The target was a lipocalin-like domain-containing protein from Vibrionales.

Target sequence: MIDRNELAGTRWHCKTIKTGFMTQAFQPYQSLYERMTFTFQSDDTFMITESVKIEGKDGQVSKLEHHSSGRYSLKDGELSISIVDYSPTTETSDPVINQEYSSYEGLNVDYSAIVTEDSLYLFNKNRFEIFNWVCFKVQK

Starting nanobody (both chains numbered sequentially, not by an antibody scheme): QVQLVESGGALVQPGGSLRLSCAASGFTVSDYLMRWYRQAPGKEREWVAGMNRSGRIKSYEDSVKGRFTISRDDARNTVYLQMNSLKPEDTAVYYCNVYYGEEYWGQGTQVTVSS

The predicted pose of the binder on its target:
Amino acid sequence: MIDRNELAGTRWHCKTIKTGFMTQAFQPYQSLYERMTFTFQSDDTFMITESVKIEGKDGQVSKLEHHSSGRYSLKDGELSISIVDYSPTTETSDPVINQEYSSYEGLNVDYSAIVTEDSLYLFNKNRFEIFNWVCFKVQK
Amino acid sequence: QVQLVESGGALVQPGGSLRLSCAASGFTVSDYLMRWYRQAPGKEREWVAGMNRSGRIKSYEDSVKGRFTISRDDARNTVYLQMNSLKPEDTAVYYCNVYYGEEYWGQGTQVTVSS
Repeated sequence: MIDRNELAGTRWHCKTIKTGFMTQAFQPYQSLYERMTFTFQSDDTFMITESVKIEGKDGQVSKLEHHSSGRYSLKDGELSISIVDYSPTTETSDPVINQEYSSYEGLNVDYSAIVTEDSLYLFNKNRFEIFNWVCFKVQK
Repeated sequence: QVQLVESGGALVQPGGSLRLSCAASGFTVSDYLMRWYRQAPGKEREWVAGMNRSGRIKSYEDSVKGRFTISRDDARNTVYLQMNSLKPEDTAVYYCNVYYGEEYWGQGTQVTVSS
């Protein structure tokens, strides 16, 4: 049986669909803006680049950026991701927030995935109402 | 049922050592970011140490760096805080923390550093 992987060789710019709440780590902050680029390098490897802009309740804005990579599979509209490497490139001065993002390392996430011509929708199956992504295909 | 139970708090002299334990049930500690917080009388709860799910990245509040070590035993589903060179300002109730769909806290264990 031949199964086509619609994601292999594609790259996507993604933004969260905000439905979230804040953990204790985010108590000093009032807003969070996340951009993610998903690059599906092969049939089973991927990389993400995430840029996070974090605004404190005092109005100060901090930035966190990282590259993360690992393995994925796509089957019957199910996208499963296993992140192996986490590599921060820019960190905030707040070690508690920096550590929130370091938990990408070792993360396993299952998404319900809807792929259209120019869009990718990712609905997190392991977490309630957060880390859902709306993505648009990057043109070469 | 998610539960965190801290133990190991005691009265100790300055310069002494203690090891705190956080026994977890209802989830696997190696799947989550685990943290220690502390709260001194009349003060807000403050972060002390944390360890990411892989166990590779450990972070500490500046005043405890080099003195405190976070670790875990996956077979026992338990997180530890080794506290060395204890000072009177380390006196607090120590709490274990996890986010598992929502925030969970243990009931805390009292550490008192006094002559």

All structures, and all gains and losses in binding, were computed rather than measured.

In the first round, the binder substitution Ser59Arg in CDR2 was predicted to benefit binding. Serine had only grazed target Gln99. Arginine packed against target Asn98 and Gln99 in a helix, hydrogen-bonded to Gln99 and formed a salt bridge with Glu91 in a target loop, so its length and positive charge both seemed useful. Elsewhere, binder Asn52 gained a hydrogen bond to target Glu105, while binder Arg35 lost one to the backbone of target Val96. This variant became the baseline.

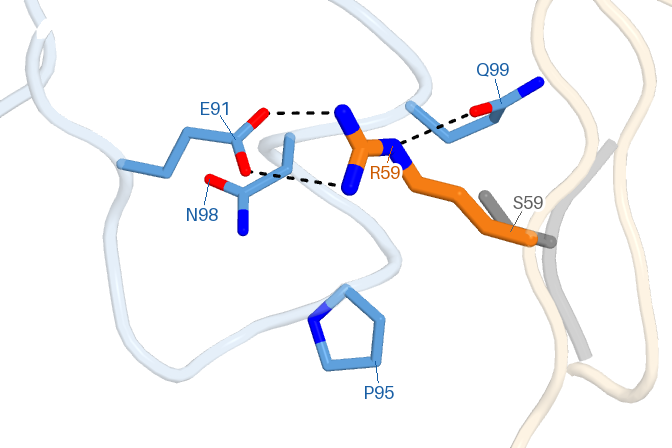
Ser59Arg with target Glu91, Pro95, Asn98 and Gln99, the old side chain in gray, the new in orange and target residues in blue. These views use one predicted model apiece and draw its polar contacts as dashes; the text follows the consensus of the predictions, so the two can differ.

Round 2 evaluated Arg56Asp/Arg59Ser in CDR2, and the computed verdict was a large loss. Binder Arg56 had formed a salt bridge with target Glu105 and a hydrogen bond to the backbone of target Tyr86. The variant could not be placed reliably on the target. Since Ser59 merely restored the starting residue, aspartate probably added harm of its own, perhaps through repulsion from Glu105.

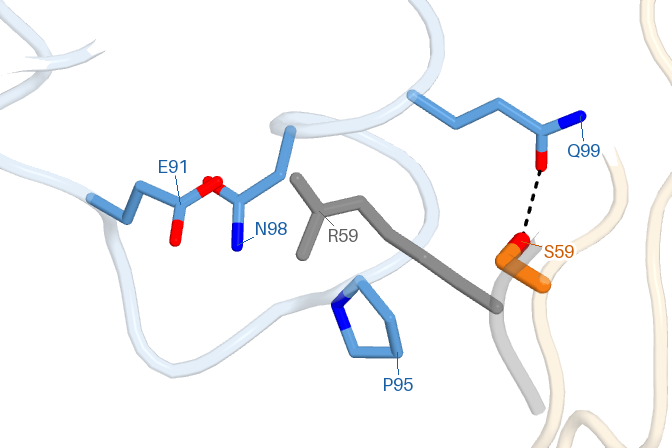
Arg59Ser with target Glu91, Pro95, Asn98 and Gln99.

In round 3, the binder was changed by Ser54Leu/Arg59Lys/Tyr99His/Glu103Asp, and a severe impairment of predicted binding followed. In CDR2, Leu54 lay against target Glu105 and Gly106 but lacked serine's hydrogen bond to Glu105. Binder Lys59 kept the positive charge yet lost the salt bridge to target Glu91 and the hydrogen bond to target Gln99. In CDR3, His99 no longer touched target Glu129, nor Asp103 target Thr23. Any of these losses could have contributed.

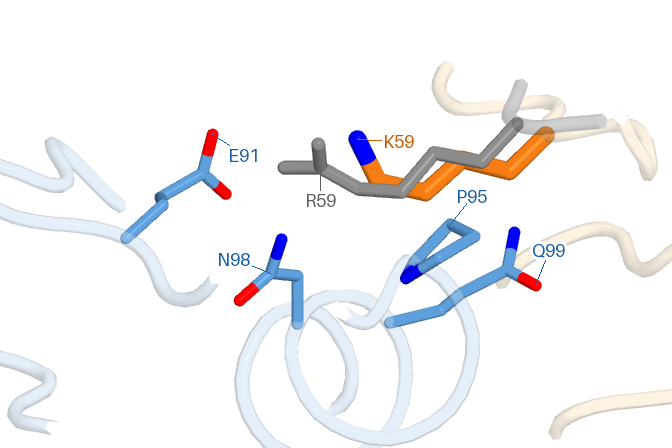
Arg59Lys with target Glu91, Pro95, Asn98 and Gln99.

With Leu33Arg/Arg59Glu/Tyr99His/Gly101Val in round 4, the binder was expected to rank far below the baseline. Leu33 in CDR1 had rested on target Gln99 and Glu100, while Gly101 in CDR3 had scarcely met target Phe128. No dependable complex emerged. Reversing the charge at binder position 59, opposite target Glu91, was a plausible but unisolated cause.

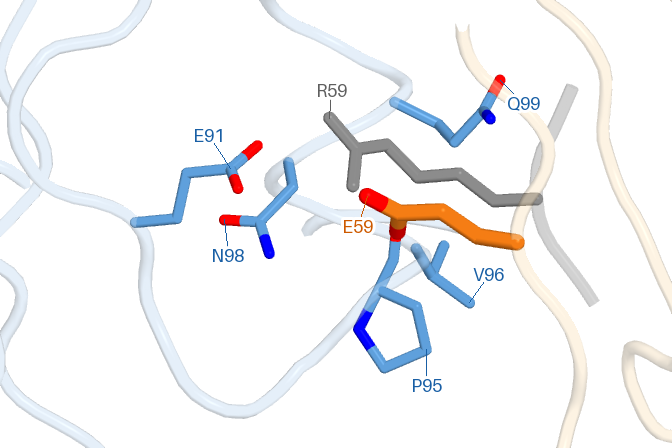
Arg59Glu with target Glu91, Pro95, Val96, Asn98 and Gln99.

Applied in round 5, Asn52Arg/Arg53Thr/Arg56Leu/Glu103Gln was predicted to be highly detrimental. In CDR2, Asn52 had hydrogen-bonded to target Ser102 and Glu105, and Arg53 to target Ser103 and Glu105 while lying along Glu105, Gly106 and Leu107. The variant's position was uncertain, but threonine probably could not span that stretch, and leucine could not replace the salt bridge of binder Arg56.

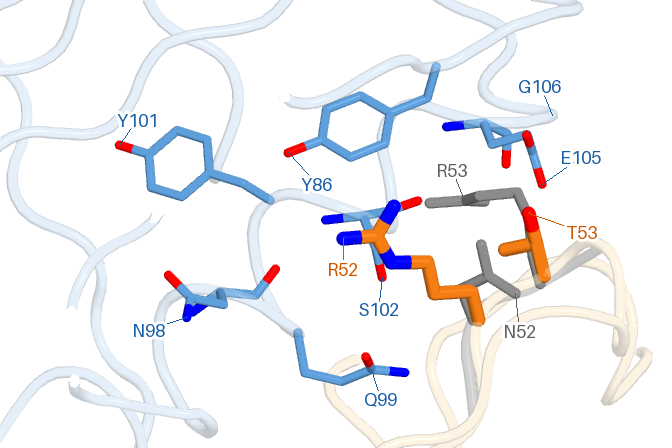
Asn52Arg/Arg53Thr overlaid on the earlier design's pose, with target Tyr86, Gln99, Ser102, Glu105 and Gly106.

For Asn52Asp/Arg53Ile/Arg56Phe/Lys58Arg in round 6, the modelled verdict was a heavy loss. Binder Lys58 had only brushed target Gln99, whereas the other replaced residues had all engaged target Glu105. No binding mode was resolved with confidence. Removing their positive charges and adding an acid may have left CDR2 poorly matched to this acidic patch.

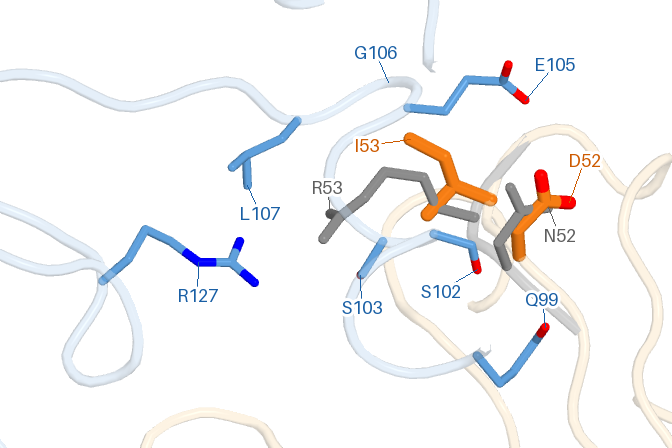
Asn52Asp/Arg53Ile overlaid on the earlier design's pose, with target Ser102, Ser103, Glu105, Gly106 and Leu107.

Round 7 changed the binder by Glu103Ser alone, and predicted binding was greatly impaired. This CDR3 glutamate had packed against the target loop residues Thr23 and Gln24 and hydrogen-bonded to the Gln24 backbone. Serine still made a hydrogen bond to Gln24, but the packing disappeared. Binder Tyr37 also lost contact with target Gln24, and binder Asn52 its bond to target Glu105. Together with the reduced contact of aspartate in round 3, this suggested that side-chain length mattered here.

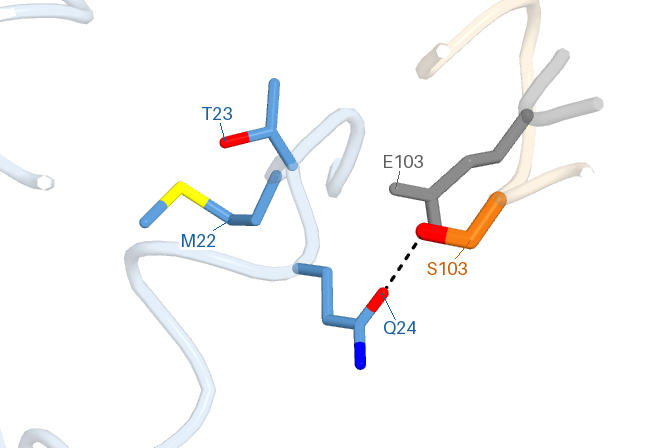
Glu103Ser with target Met22, Thr23 and Gln24.

With Asn52Leu/Gly101Glu in round 8, the binder was predicted to fall well below the baseline. Leucine could not supply the side-chain hydrogen bonding of asparagine near target Ser102 and Glu105, and glutamate added bulk and charge where glycine had sat near target Phe128. Without a trustworthy model of the complex, either explanation remained open.

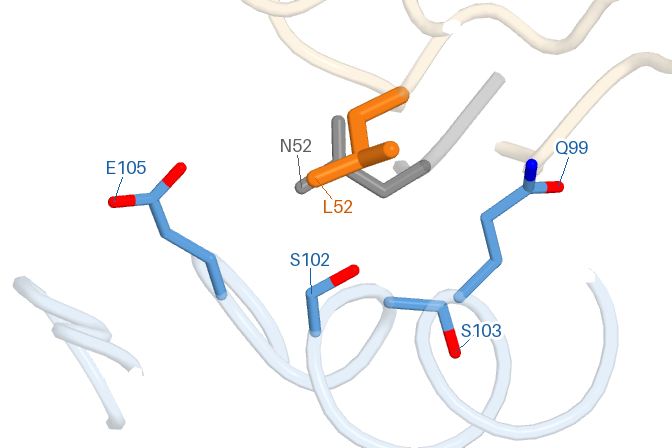
Asn52Leu with target Gln99, Ser102, Ser103 and Glu105.

In round 9, Leu33Asn/Ile57Tyr was predicted to be beneficial. In CDR1, Asn33 exchanged leucine's packing against target Gln99 and Glu100 for a hydrogen bond to the Gln99 backbone and contact with target Ser103. In CDR2, Tyr57 preserved isoleucine's contacts with target Tyr86, Gln99 and Ser102, reached target Pro88 and hydrogen-bonded to the Tyr86 backbone. Aromatic rings often pack well against proline, which may have helped, although neither substitution was tested alone.

Around them, binder Tyr32 met target Phe128, binder Tyr37 bonded to the backbone of target Ala25, and binder Arg56 gained a salt bridge with target Asp85. Hydrogen bonds from binder Gly50 and Asn52 to target Gln99 and Glu105, respectively, were lost. Both substitutions joined Arg59 in the baseline.

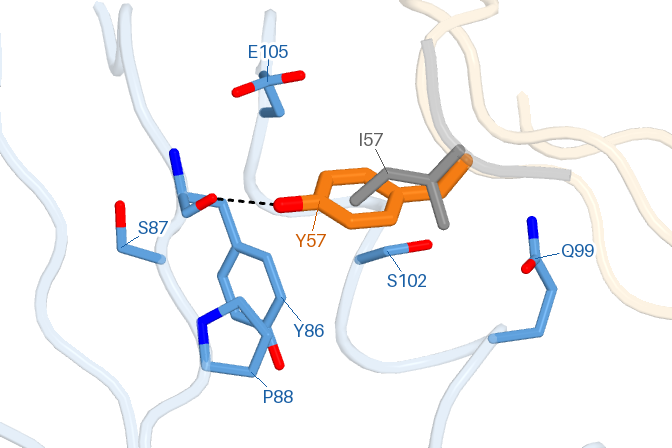
Ile57Tyr with target Tyr86, Pro88, Gln99, Ser102 and Glu105.

Round 10 assessed Asn52Tyr/Tyr99Leu, and the computed result was a large loss. Binder Asn52 had bonded to the backbone of target Ser102, and binder Tyr99 had leaned on target Thr23. The variant had no reliable placement. A ring at position 52 may have been too bulky so near the target helix, though the CDR3 change could also have been responsible.

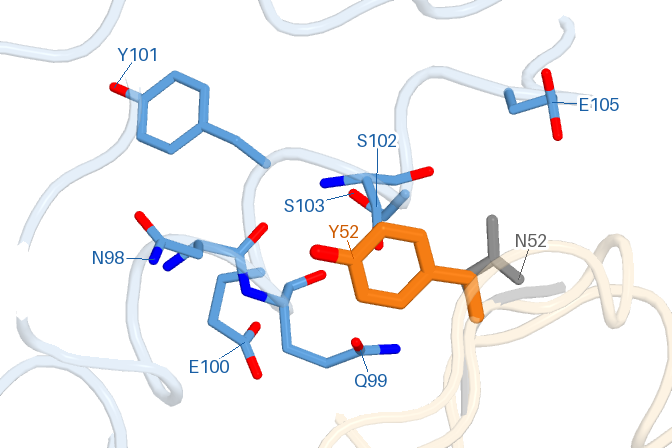
Asn52Tyr overlaid on the earlier design's pose, with target Gln99, Ser102, Ser103 and Glu105.

In round 11, the binder received Gly50Tyr/Arg53Ile/Tyr57Phe/Arg59Gly, and modelled binding was sharply impaired. These CDR2 changes removed the arginines that had engaged target Glu91 and the stretch from Ser103 to Leu107, and put a ring where glycine had approached target Gln99. The complex was too uncertain to show which change mattered most.

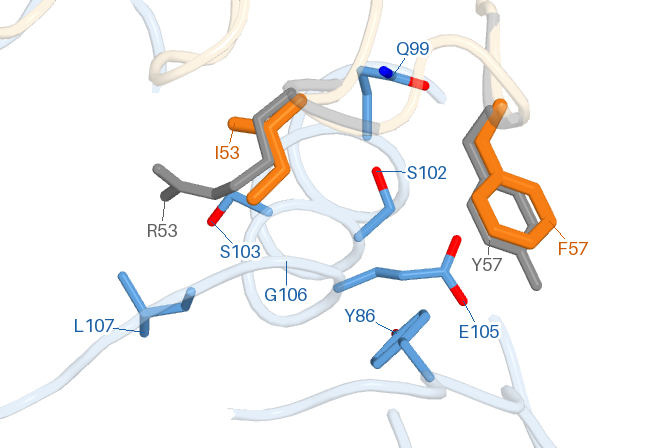
Arg53Ile/Tyr57Phe overlaid on the earlier design's pose, with target Tyr86, Ser102, Ser103, Glu105 and Leu107.

With Asn33Arg/Asn52Ala/Arg53Thr/Tyr99Trp in round 12, the binder was expected to rank far beneath the baseline. Binder Asn33, Asn52 and Arg53 had hydrogen-bonded to the target backbone at Gln99, Ser102 and Ser103, respectively. No convincing arrangement was found for the variant, possibly because such bonds depend on donors of the appropriate reach.

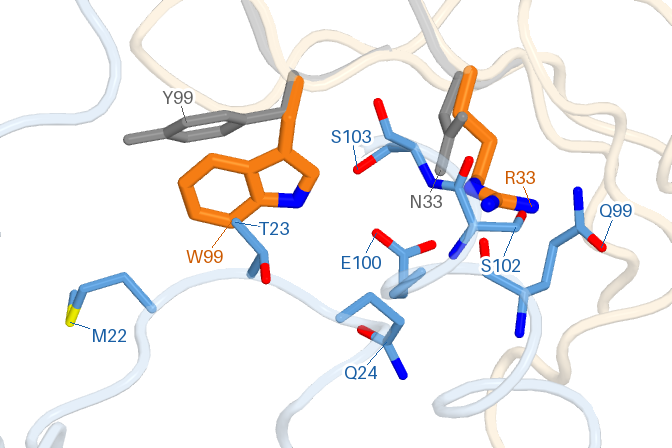
Asn33Arg/Tyr99Trp overlaid on the earlier design's pose, with target Thr23, Gln24, Gln99, Glu100 and Ser103.

Applied in round 13, Tyr32Leu/Met51Leu/Asn52Ser/Tyr57Phe was predicted to improve binding. In CDR1, Leu32 gave up the contact with target Phe128, while Leu51 in CDR2, like methionine, hardly touched target Gln99. Binder Ser52 stayed against target Ser102 without asparagine's hydrogen bond. Binder Phe57 lost the bond to the backbone of target Tyr86, but retained the ring's packing and extended it to target Glu105. Binder Arg59 gained a hydrogen bond to target Ser102.

These mixed changes did not clearly explain the gain, but they suggested that the lost hydrogen bonds were dispensable in this setting. All four substitutions were carried into the baseline.

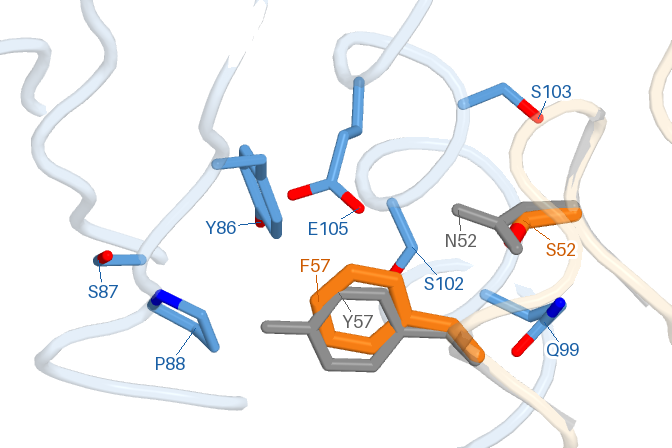
Asn52Ser/Tyr57Phe with target Tyr86, Pro88, Gln99, Ser102 and Glu105.

Round 14 examined Arg53Tyr, and the predicted verdict was a major loss. Binder Arg53 had bonded to the backbone of target Ser103 and run alongside target Glu105, Gly106 and Leu107. Replacing it alone was enough to leave the binding mode unresolved. A rigid, neutral ring presumably could not imitate a flexible chain ending in a charged hydrogen-bond donor.

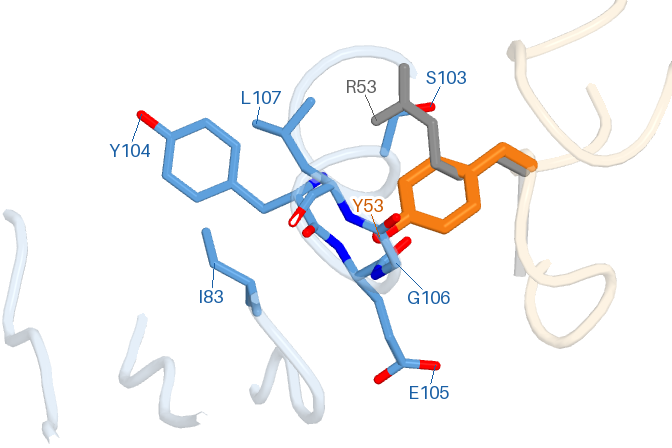
Arg53Tyr overlaid on the earlier design's pose, with target Ser103, Tyr104, Glu105, Gly106 and Leu107.

In round 15, the binder was altered by Arg53Met/Arg59Ser, and a steep decline in computed binding followed. Binder Met53 touched only target Ser103, and Ser59 kept none of arginine's contacts with target Glu91 or the helix. The binder shifted on the target, and its framework residues Tyr37 and Trp47 lost contacts with target Ala25 and Gln99, respectively. The arginines therefore appeared, as a pair, to help fix its orientation.

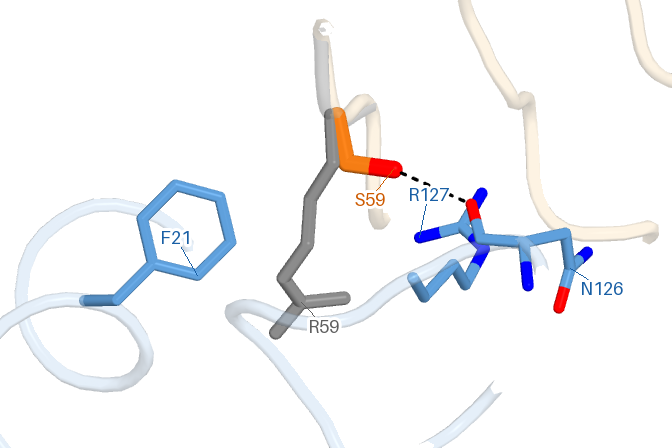
Arg59Ser, with the earlier binder overlaid on the variant's pose, and target Phe21, Asn126 and Arg127.

With Asn33Pro/Gly50Tyr/Leu51Trp/Arg56Leu in round 16, the binder was predicted to rank far behind the baseline. In that baseline, binder Asn33 hydrogen-bonded to target Glu100, the backbone of binder Gly50 bonded to target Gln99, and binder Arg56 paired with target Asp85 and Glu105. The variant could not be positioned with confidence. Both the loss of polar side chains and the added bulk were possible causes.

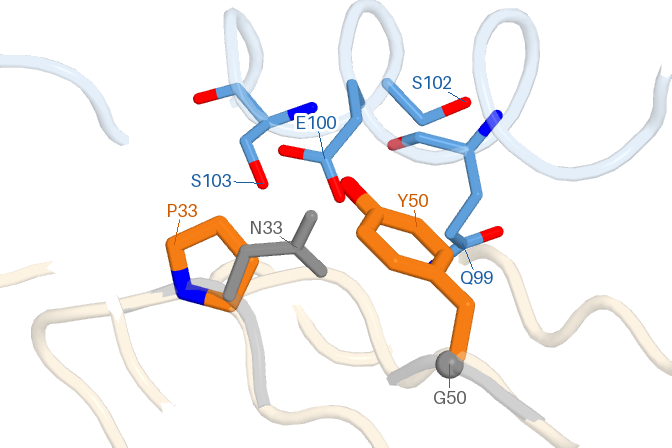
Asn33Pro/Gly50Tyr overlaid on the earlier design's pose, with target Gln99, Glu100, Ser102 and Ser103.

In round 17, Gly50Asp was predicted to be strongly detrimental. The backbone of binder Gly50 had hydrogen-bonded to target Gln99, and no reliable complex remained after its replacement. Aspartate may have been repelled by target Glu100, but a lack of room for a side chain would also have fitted the variants carrying Gly50Tyr.

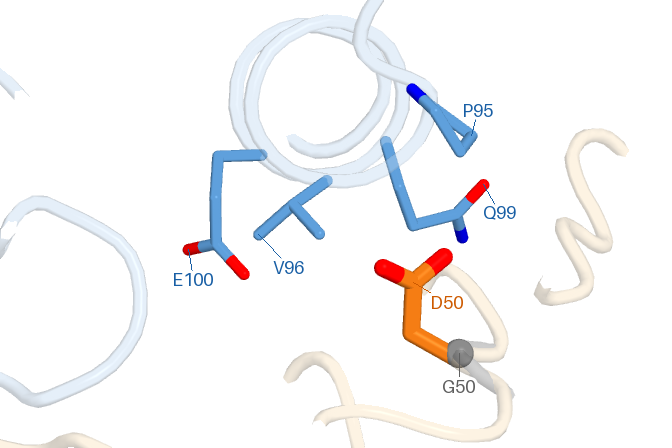
Gly50Asp overlaid on the earlier design's pose, with target Pro95, Val96, Gln99 and Glu100.

The best design overall was that of round 13, which carried Tyr32Leu/Leu33Asn/Met51Leu/Asn52Ser/Ile57Phe/Ser59Arg relative to the start. It was predicted to bind far better than the starting nanobody, with a confidently modelled interface.

Final sequence: QVQLVESGGALVQPGGSLRLSCAASGFTVSDLNMRWYRQAPGKEREWVAGLSRSGRFKRYEDSVKGRFTISRDDARNTVYLQMNSLKPEDTAVYYCNVYYGEEYWGQGTQVTVSS

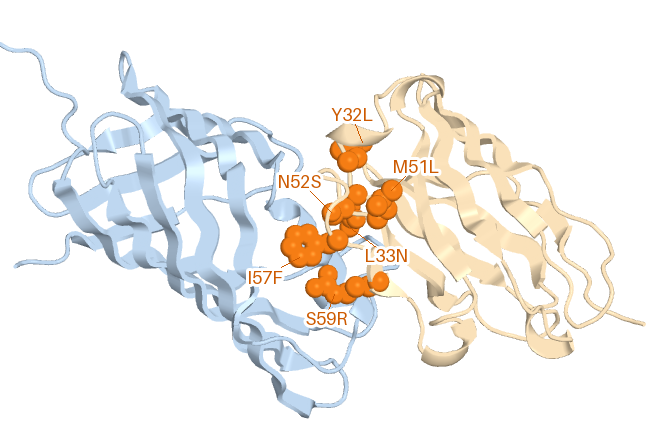
The final complex, with the target in pale blue, the binder in pale orange and side chains differing from the start as orange spheres.

Taken together, the predictions favored a binder whose CDR2 lay against the target helix around Gln99 and Ser102 and met the surrounding acidic surface with arginines. Single substitutions supported binder Arg59, which reached target Glu91, and binder Arg53, which followed the target from Ser103 to Leu107. Support for binder Arg56, paired with target Asp85 and Glu105, was less direct. Combined substitutions favored an aromatic residue at binder position 57 against target Tyr86 and Pro88, a small, neutral polar residue at 52, and asparagine at 33. At the target's Thr23 and Gln24 loop, the predictions preferred the reach of binder Glu103, accompanied by Tyr99. Binder Arg35, Tyr37, Trp47 and Trp105 also formed part of the interface but were never varied.

The predictions disfavored replacing binder Gly50, shortening Glu103 and removing the arginines at 53, 56 or 59. On the weaker evidence of combined substitutions, they also argued against bulky residues at binder position 52 and acidic ones at 52, 56 or 59.